Antibody Fv design against a putative quinol monooxygenase from Acinetobacter

Target sequence: MSAVYLVVGLRAKPEKIDQVRSDLIEVVAPSRKESGCITYELFQDQNDPSLFIFYEHWASEKDQEHHHTFGPHIGFVAQTYL

Starting Fv, with heavy (HC) and light (LC) chains each numbered sequentially: VH: EVQLVESGGGLVKPGGSLKLSCTASGFTINNDRQSWVRQTPEKRLEWVAFIIPDGNKTYYPDTVKGRFTISRDNAENTLYLQMSSLKSEDTAIYYCARQYLRSKIYWGLGTTLTVSS VL: DIQMTQSPSSLSASLGGRVTITCKASQDVGFALAWYQHKPGKGPRLLIHYADLLVPGIPSRFSGSGSGRDYSFSISNLEPEDVATYYCLQHYESFSFGAGTKLELK

In silico complex, binder last:
Amino acid sequence: MSAVYLVVGLRAKPEKIDQVRSDLIEVVAPSRKESGCITYELFQDQNDPSLFIFYEHWASEKDQEHHHTFGPHIGFVAQTYL
Amino acid sequence: EVQLVESGGGLVKPGGSLKLSCTASGFTINNDRQSWVRQTPEKRLEWVAFIIPDGNKTYYPDTVKGRFTISRDNAENTLYLQMSSLKSEDTAIYYCARQYLRSKIYWGLGTTLTVSS
Amino acid sequence: DIQMTQSPSSLSASLGGRVTITCKASQDVGFALAWYQHKPGKGPRLLIHYADLLVPGIPSRFSGSGSGRDYSFSISNLEPEDVATYYCLQHYESFSFGAGTKLELK
Repeated sequence: MSAVYLVVGLRAKPEKIDQVRSDLIEVVAPSRKESGCITYELFQDQNDPSLFIFYEHWASEKDQEHHHTFGPHIGFVAQTYL
Repeated sequence: EVQLVESGGGLVKPGGSLKLSCTASGFTINNDRQSWVRQTPEKRLEWVAFIIPDGNKTYYPDTVKGRFTISRDNAENTLYLQMSSLKSEDTAIYYCARQYLRSKIYWGLGTTLTVSS
Repeated sequence: DIQMTQSPSSLSASLGGRVTITCKASQDVGFALAWYQHKPGKGPRLLIHYADLLVPGIPSRFSGSGSGRDYSFSISNLEPEDVATYYCLQHYESFSFGAGTKLELK
């Protein structure tokens, strides 16, 4: 019953921007395959290339919680952020 | 470069205990997702322990639950697997692994445990 | 635990040929299915994840498909370096490997 909408911001260290972009692009298609995923889009700011945003829409809290805990992004380590 | 080096394998009698270590270099294990995977003599690969950053939560398959404990020491940049009540079925090459993304795993070289009378 | 049934346990094929390996999960794993190549003395190498997504740098002659509980992996145009053991891995909420398929060339 409870749809979930998220806007998630991430900032890459300047020397890691290309690596972070590559990694984040890799999680989009898999995330869209997850049960309950309605929208999963990645944006990189045109003026600040270190800034990345995900826009997400999940059919339920359970679906989003599963993504949060076990999703394709899991393993992406904090040492790649400022 | 990123490296994972396992150690502490050896020969142990059934019912015994052994602690494996995995030392990381080229990255820090703080807030990483890490695991232990074993390859049996029959060449089967089996996941045996997993640790995540969120409060250091751990997960185990039923085959080792209650007998194996994964832990880490961030100061020593080292992952551990404490094994007890060892059985002959636990004989394997044990790999530590670092999860970079959900399906992207960096593997160590492995250390061998033999459980035999 | 999720059980993975991988078939066949071994196969032999000619250079330039095509092989297919299958994995069946004991429950729906939501495309969370990867294929690994393992050669002696090295850690397993990821080829495909999320059933059909080829890892960057892996040749396109490797492919995967499937959904729910049923997944397939194929190698076309077999080359000598493809001699290895291949494993499926479900990574839905835990990790479970298939039993492996040993590939040999005739």

All structures and outcomes described here are computed predictions, and none was measured in an experiment.

Round 1 combined HC I29F with LC A32Y/Y92H. HC I29 and LC A32 had no stable contact with the target, while LC Y92 lay against target H66. The design came out ahead in the prediction and became the parent sequence. LC Y32 reached target E34 and H66 and hydrogen-bonded to the S35 backbone, and LC H92 added a bond from its own backbone to target H66. HC F29 made no steady contact. The larger side chain at LC 32 probably filled unused space, though HC R33 also gained hydrogen bonds and no swap was tested alone.

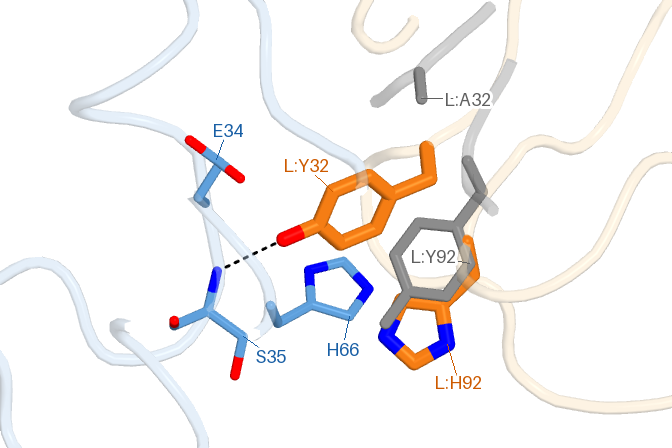
LC Y92H and A32Y near target E34, S35 and H66, with old side chains gray, new ones orange and target residues blue. Each close-up shows one of several predicted models, with close polar atoms joined by dashes; the discussion ignores those that don't recur across predictions.

Round 2 tried HC I52F/L101F and LC Y32L. HC I52 had grazed target T69, HC L101 had rested on target D23 and H73, and LC Y32 had touched target E34, S35 and H66. The variant scored far below the parent sequence. The model could not place it reliably, so crowding by the new rings and loss of the tyrosine's contacts remained only possible causes.

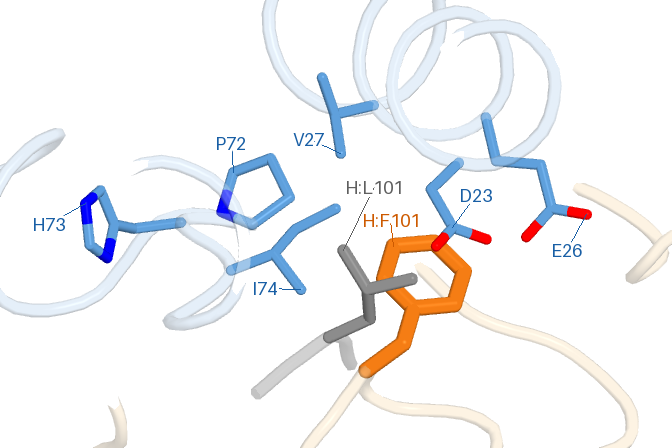
HC L101F with target D23, E26, V27, P72, H73 and I74.

In round 3 the swaps were HC R102M and LC F31V. The arginine had leaned on target P72 with a backbone-to-backbone hydrogen bond, and the phenylalanine had covered target K33. Predicted binding was essentially unchanged, and the parent sequence stayed. HC M102 only brushed the proline, while LC V31 still met the lysine, suggesting that neither the charge nor the ring was essential.

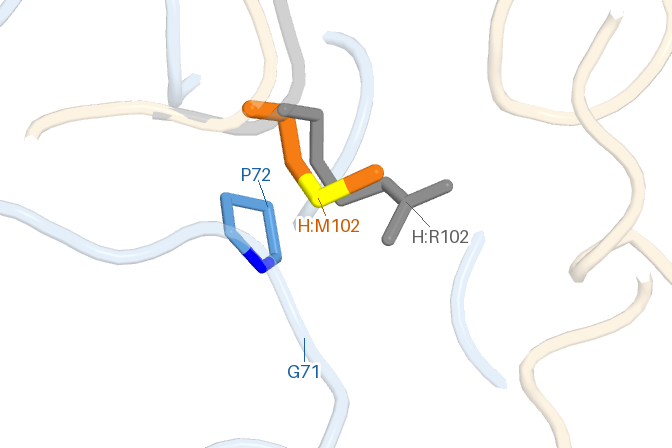
HC R102M beside target G71 and P72.

Round 4 introduced HC G55I/R102T, replacing a glycine with no steady contact and the same arginine on target P72. The modelled interaction got stronger, and both swaps were carried forward. HC T102 kept against the proline without the backbone bond, and HC I55 lightly touched target H68 and T69. A compact side chain may suit the proline's surface, but the isoleucine could equally have supplied the gain.

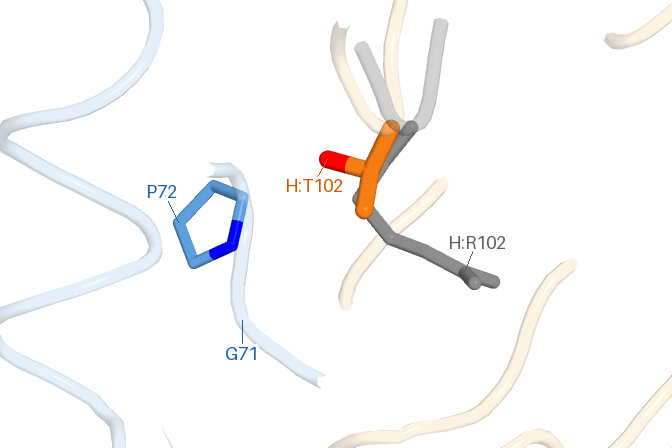
HC R102T next to target G71 and P72.

Round 5 made HC L101Q/K104R and LC L53D. In the parent sequence, HC L101 contacted target D23 and V77, HC K104 formed salt bridges with target D23 and E26, and LC L53 lay across target A29, P30 and K33. This set was predicted to weaken binding. HC Q101 and R104 each retained only target D23, and LC D53 exchanged its packing for a salt bridge to target K33. That ion pair apparently could not repay the lost nonpolar contacts and the E26 bridge.

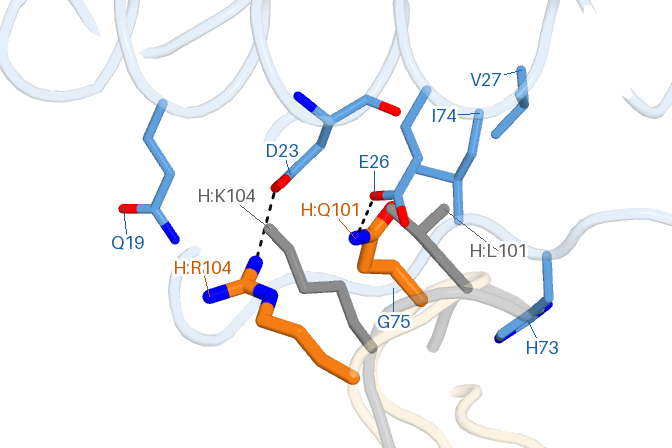
HC L101Q/K104R with target Q19, D23, E26, V27 and H73 to G75.

HC D32T/I52G and LC Y50H followed in round 6. HC D32 and I52 had only skimmed target F76 and T69, respectively, whereas LC Y50 sat on target P30 and P72 and bonded through its backbone to K33. The result came out behind in the prediction. LC H50 kept the prolines but lost the bond, HC G52 had no steady contact, and HC T32 grazed target H73. A smaller ring may cover the prolines less well, as LC L53 also slipped off target A29.

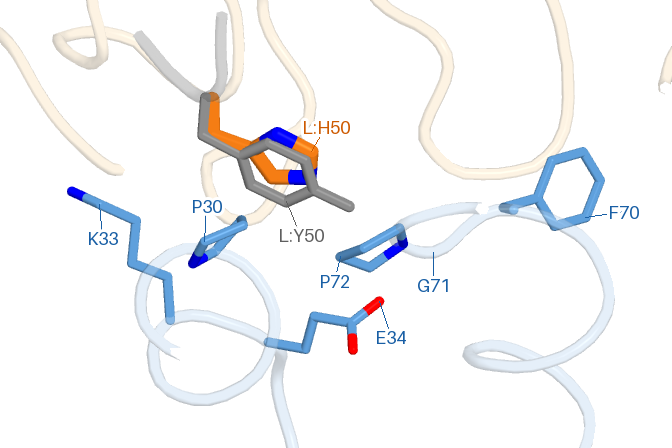
LC Y50H among target P30, K33, E34 and F70 to P72.

Round 7 tested HC D54L/S103K/K104R. The aspartate had hydrogen-bonded to target H68, the serine to target E26, and the lysine had paired with target D23 and E26. The design was predicted to bind worse. HC R104 preserved the salt bridges, and HC K103 met target E26 through packing and its backbone, but HC L54 lost its partner. The extra positive charge formed no new salt bridge, so it may have offered little in return for the H68 bond.

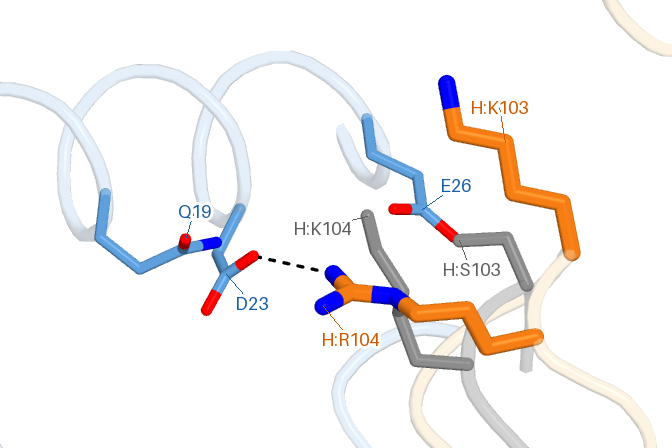
HC K104R/S103K facing target Q19, D23 and E26.

Round 8 applied LC Y32M/E93V. The tyrosine had been hydrogen-bonded to target E34 and H66, and the glutamate had lain along target H66 and F70. The modelled interaction got weaker. LC M32 touched target H66 and F70 without hydrogen bonds, and LC V93 scarcely reached F70. This patch seemed to prefer long side chains with polar tips.

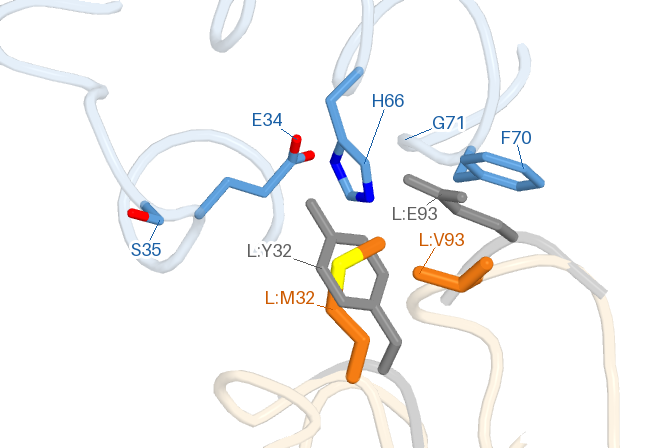
LC Y32M/E93V with target E34, S35, H66, F70 and G71.

Round 9 paired HC I55Q with LC F31I, changing residues that had brushed target H68 and T69 and covered target K33, respectively. It scored far below the parent sequence. HC Q55 still grazed target H68 and LC I31 still met K33, but LC Y32 and H92 lost their hydrogen bonds to target H66. These changes did not clearly explain so large a drop, especially as a design with valine at LC 31 had been tolerated.

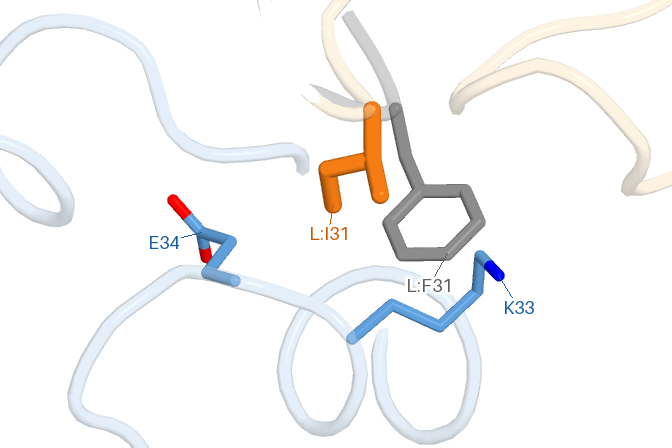
LC F31I near target K33 and E34.

For round 10, HC D54Y removed the aspartate bonded to target H68, and LC Y50L removed the ring on target P30 and P72. The pair was predicted to bind worse. HC Y54 bonded to the target H68 backbone and gained contacts with G75 and A78. LC L50 stayed on the prolines but lost the backbone bond to target K33, and LC L53 again left target A29. The echo of round 6 suggested that tyrosine at LC 50 helps seat its loop.

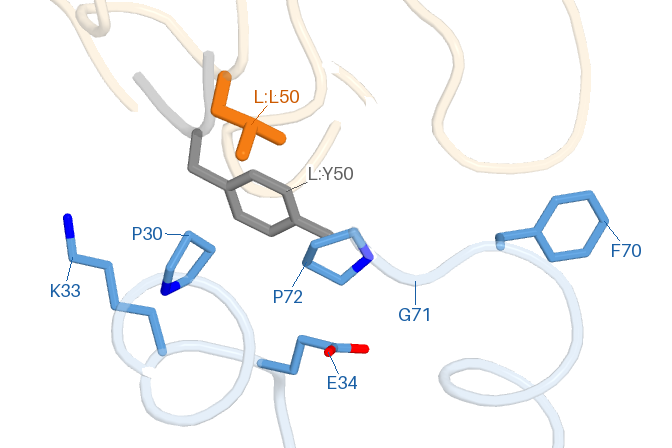
LC Y50L with target P30, K33, E34 and F70 to P72.

Round 11 brought HC I52Q/Y100R and LC P56H. HC Y100 had lain against target D23 and hydrogen-bonded to it, while HC I52 and LC P56 made glancing contact with target T69 and E26, respectively. The prediction put this variant behind. HC R100 settled on target F76 instead of pairing with D23, and the other new residues stayed marginal. Losing the tyrosine's hold on the aspartate was a plausible cause.

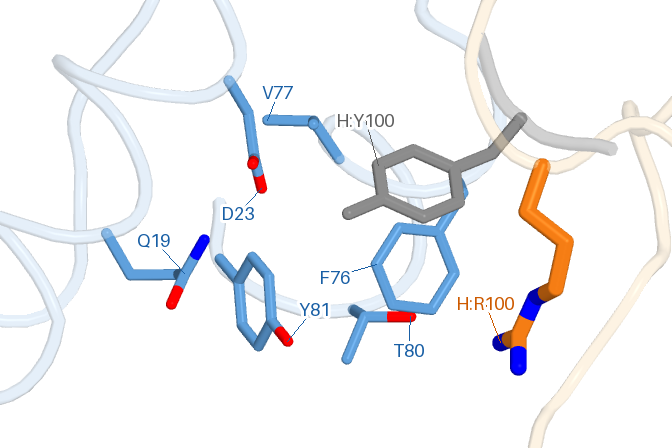
HC Y100R with target Q19, D23, F76, V77, T80 and Y81.

Round 12 consisted of HC P53V and LC F31Y. The proline had no stable target contact, and the phenylalanine lay on target K33. The swaps were predicted to strengthen binding and entered the parent sequence. LC Y31 remained on the lysine, HC V53 made no steady contact, and LC Y32 traded its hydrogen bonds with target E34 and H66 for one to the S35 backbone. The contacts left the gain unexplained, although removing a proline might have let its loop relax.

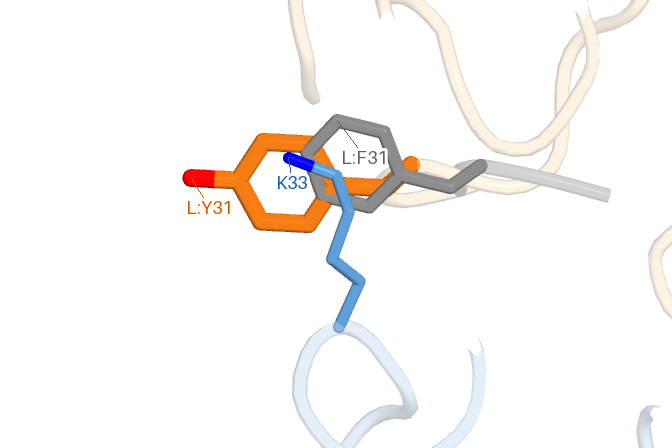
LC F31Y beside target K33.

Round 13 made HC N31D/Y100G. The asparagine had touched target G75 and V77, and the tyrosine had spanned target D23, G75 and F76, hydrogen-bonding to D23. The design came out far behind in the prediction, and no dependable binding arrangement emerged. Glycine probably removed an anchor and loosened the loop, while aspartate may have been unwelcome beside a nonpolar patch.

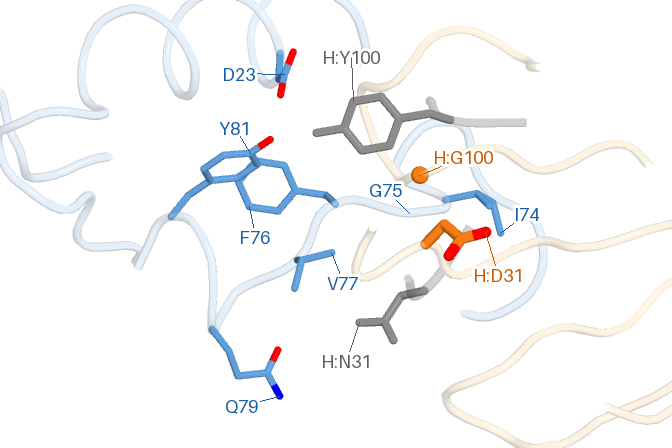
HC Y100G/N31D, overlaid on the parent sequence's pose, with target D23, I74 to V77, Q79 and Y81.

In round 14, HC T102F/S103E replaced the threonine on target P72 and the serine hydrogen-bonded to target E26. The modelled interaction got much weaker. The Fv shifted, with HC F102 still on the proline but HC E103 out of steady contact. Repulsion between the glutamates was a likely contributor, perhaps compounded by the bulky ring.

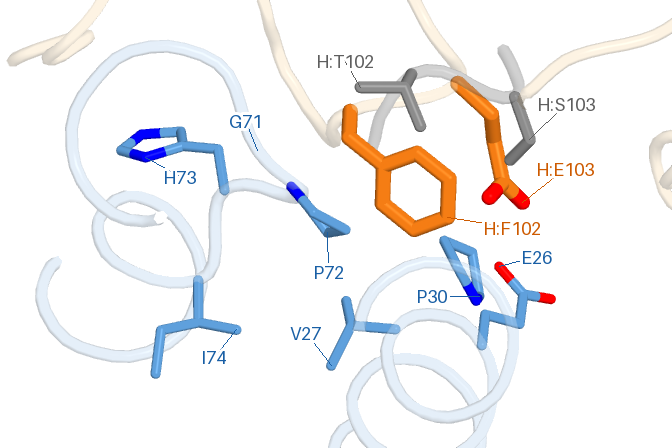
HC T102F/S103E with target E26, V27, P30 and G71 to I74.

Round 15 used HC R33T/T102G, shortening side chains that had rested on target I74 and P72, respectively. It scored below the parent sequence. HC T33 hardly reached the isoleucine, HC G102 held the proline only by a backbone bond, and HC L101 lost target H73 and I74. New LC hydrogen bonds evidently did not offset the thinner packing on this target loop.

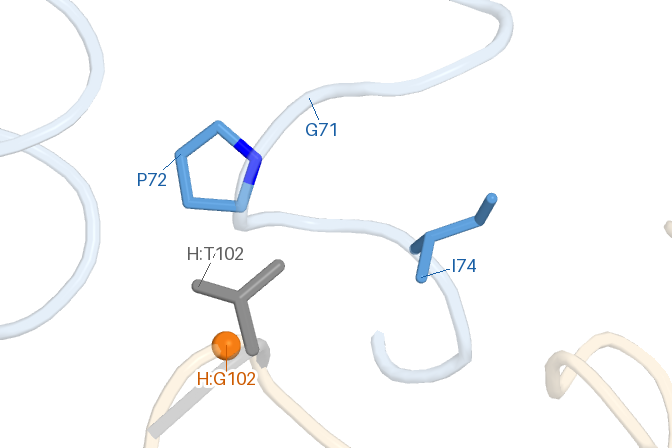
HC T102G near target G71, P72 and I74.

Round 16 combined HC Y100I and LC Y31Q, at the tyrosines lying on target D23, G75 and F76 and on target K33, respectively. Binding was predicted to be worse. The Fv moved, leaving HC I100 with only a backbone bond to target G75 and LC Q31 just grazing K33. As with arginine at HC 100, the D23 hydrogen bond disappeared, supporting a role for the tyrosine's ring and hydroxyl.

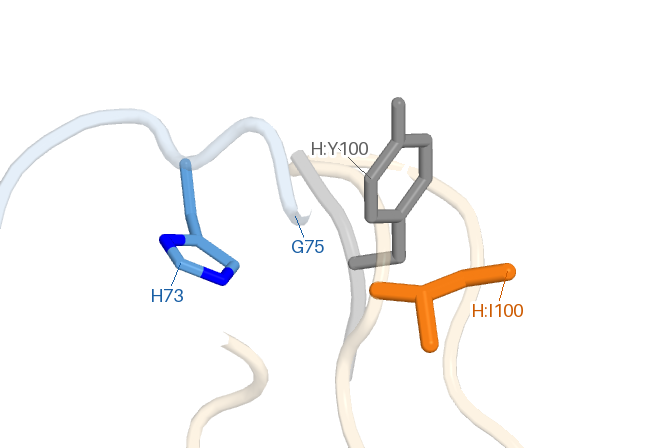
HC Y100I with target H73 and G75, the old binder overlaid on the new pose.

The best design was that of round 12, carrying HC I29F/P53V/G55I/R102T and LC F31Y/A32Y/Y92H. It was predicted to bind far better than the starting Fv, with a confidently modelled interface.

Final sequence: VH: EVQLVESGGGLVKPGGSLKLSCTASGFTFNNDRQSWVRQTPEKRLEWVAFIIVDINKTYYPDTVKGRFTISRDNAENTLYLQMSSLKSEDTAIYYCARQYLTSKIYWGLGTTLTVSS VL: DIQMTQSPSSLSASLGGRVTITCKASQDVGYYLAWYQHKPGKGPRLLIHYADLLVPGIPSRFSGSGSGRDYSFSISNLEPEDVATYYCLQHHESFSFGAGTKLELK

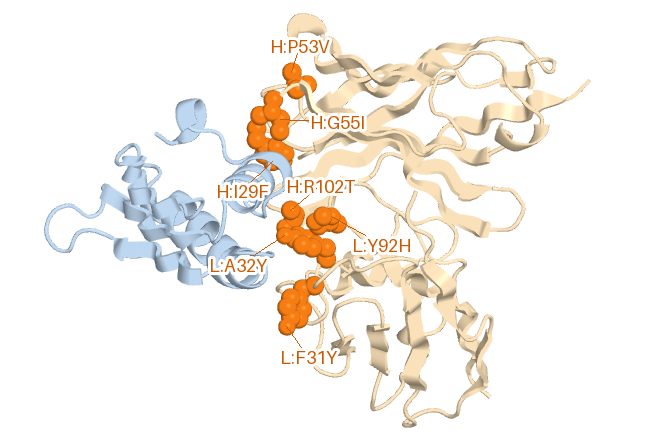
The whole final complex, with the target pale blue, the binder pale orange and side chains that differ from the start as orange spheres.

Because swaps were always grouped, the preferences at individual positions remained inferences. On the target's acidic D23 and E26, the predictions favored hydrogen-bond donors and a positive charge, supplied by HC Y100, S103 and K104. Along target T69 to V77, they favored close packing from HC R33, I55, L101 and a compact T102. Target A29, P30 and K33 suited the rings and nonpolar surface of LC Y31, Y50 and L53, with LC D52 pairing with the lysine. Target E34, S35 and H66 suited side chains that both pack and offer polar groups, as LC Y32, H92 and E93 did. The predictions argued against replacing the tyrosines at HC 100, LC 32 and LC 50, placing an acid opposite target E26, putting glycine at HC 100 or 102, and giving up nonpolar contact for an extra salt bridge.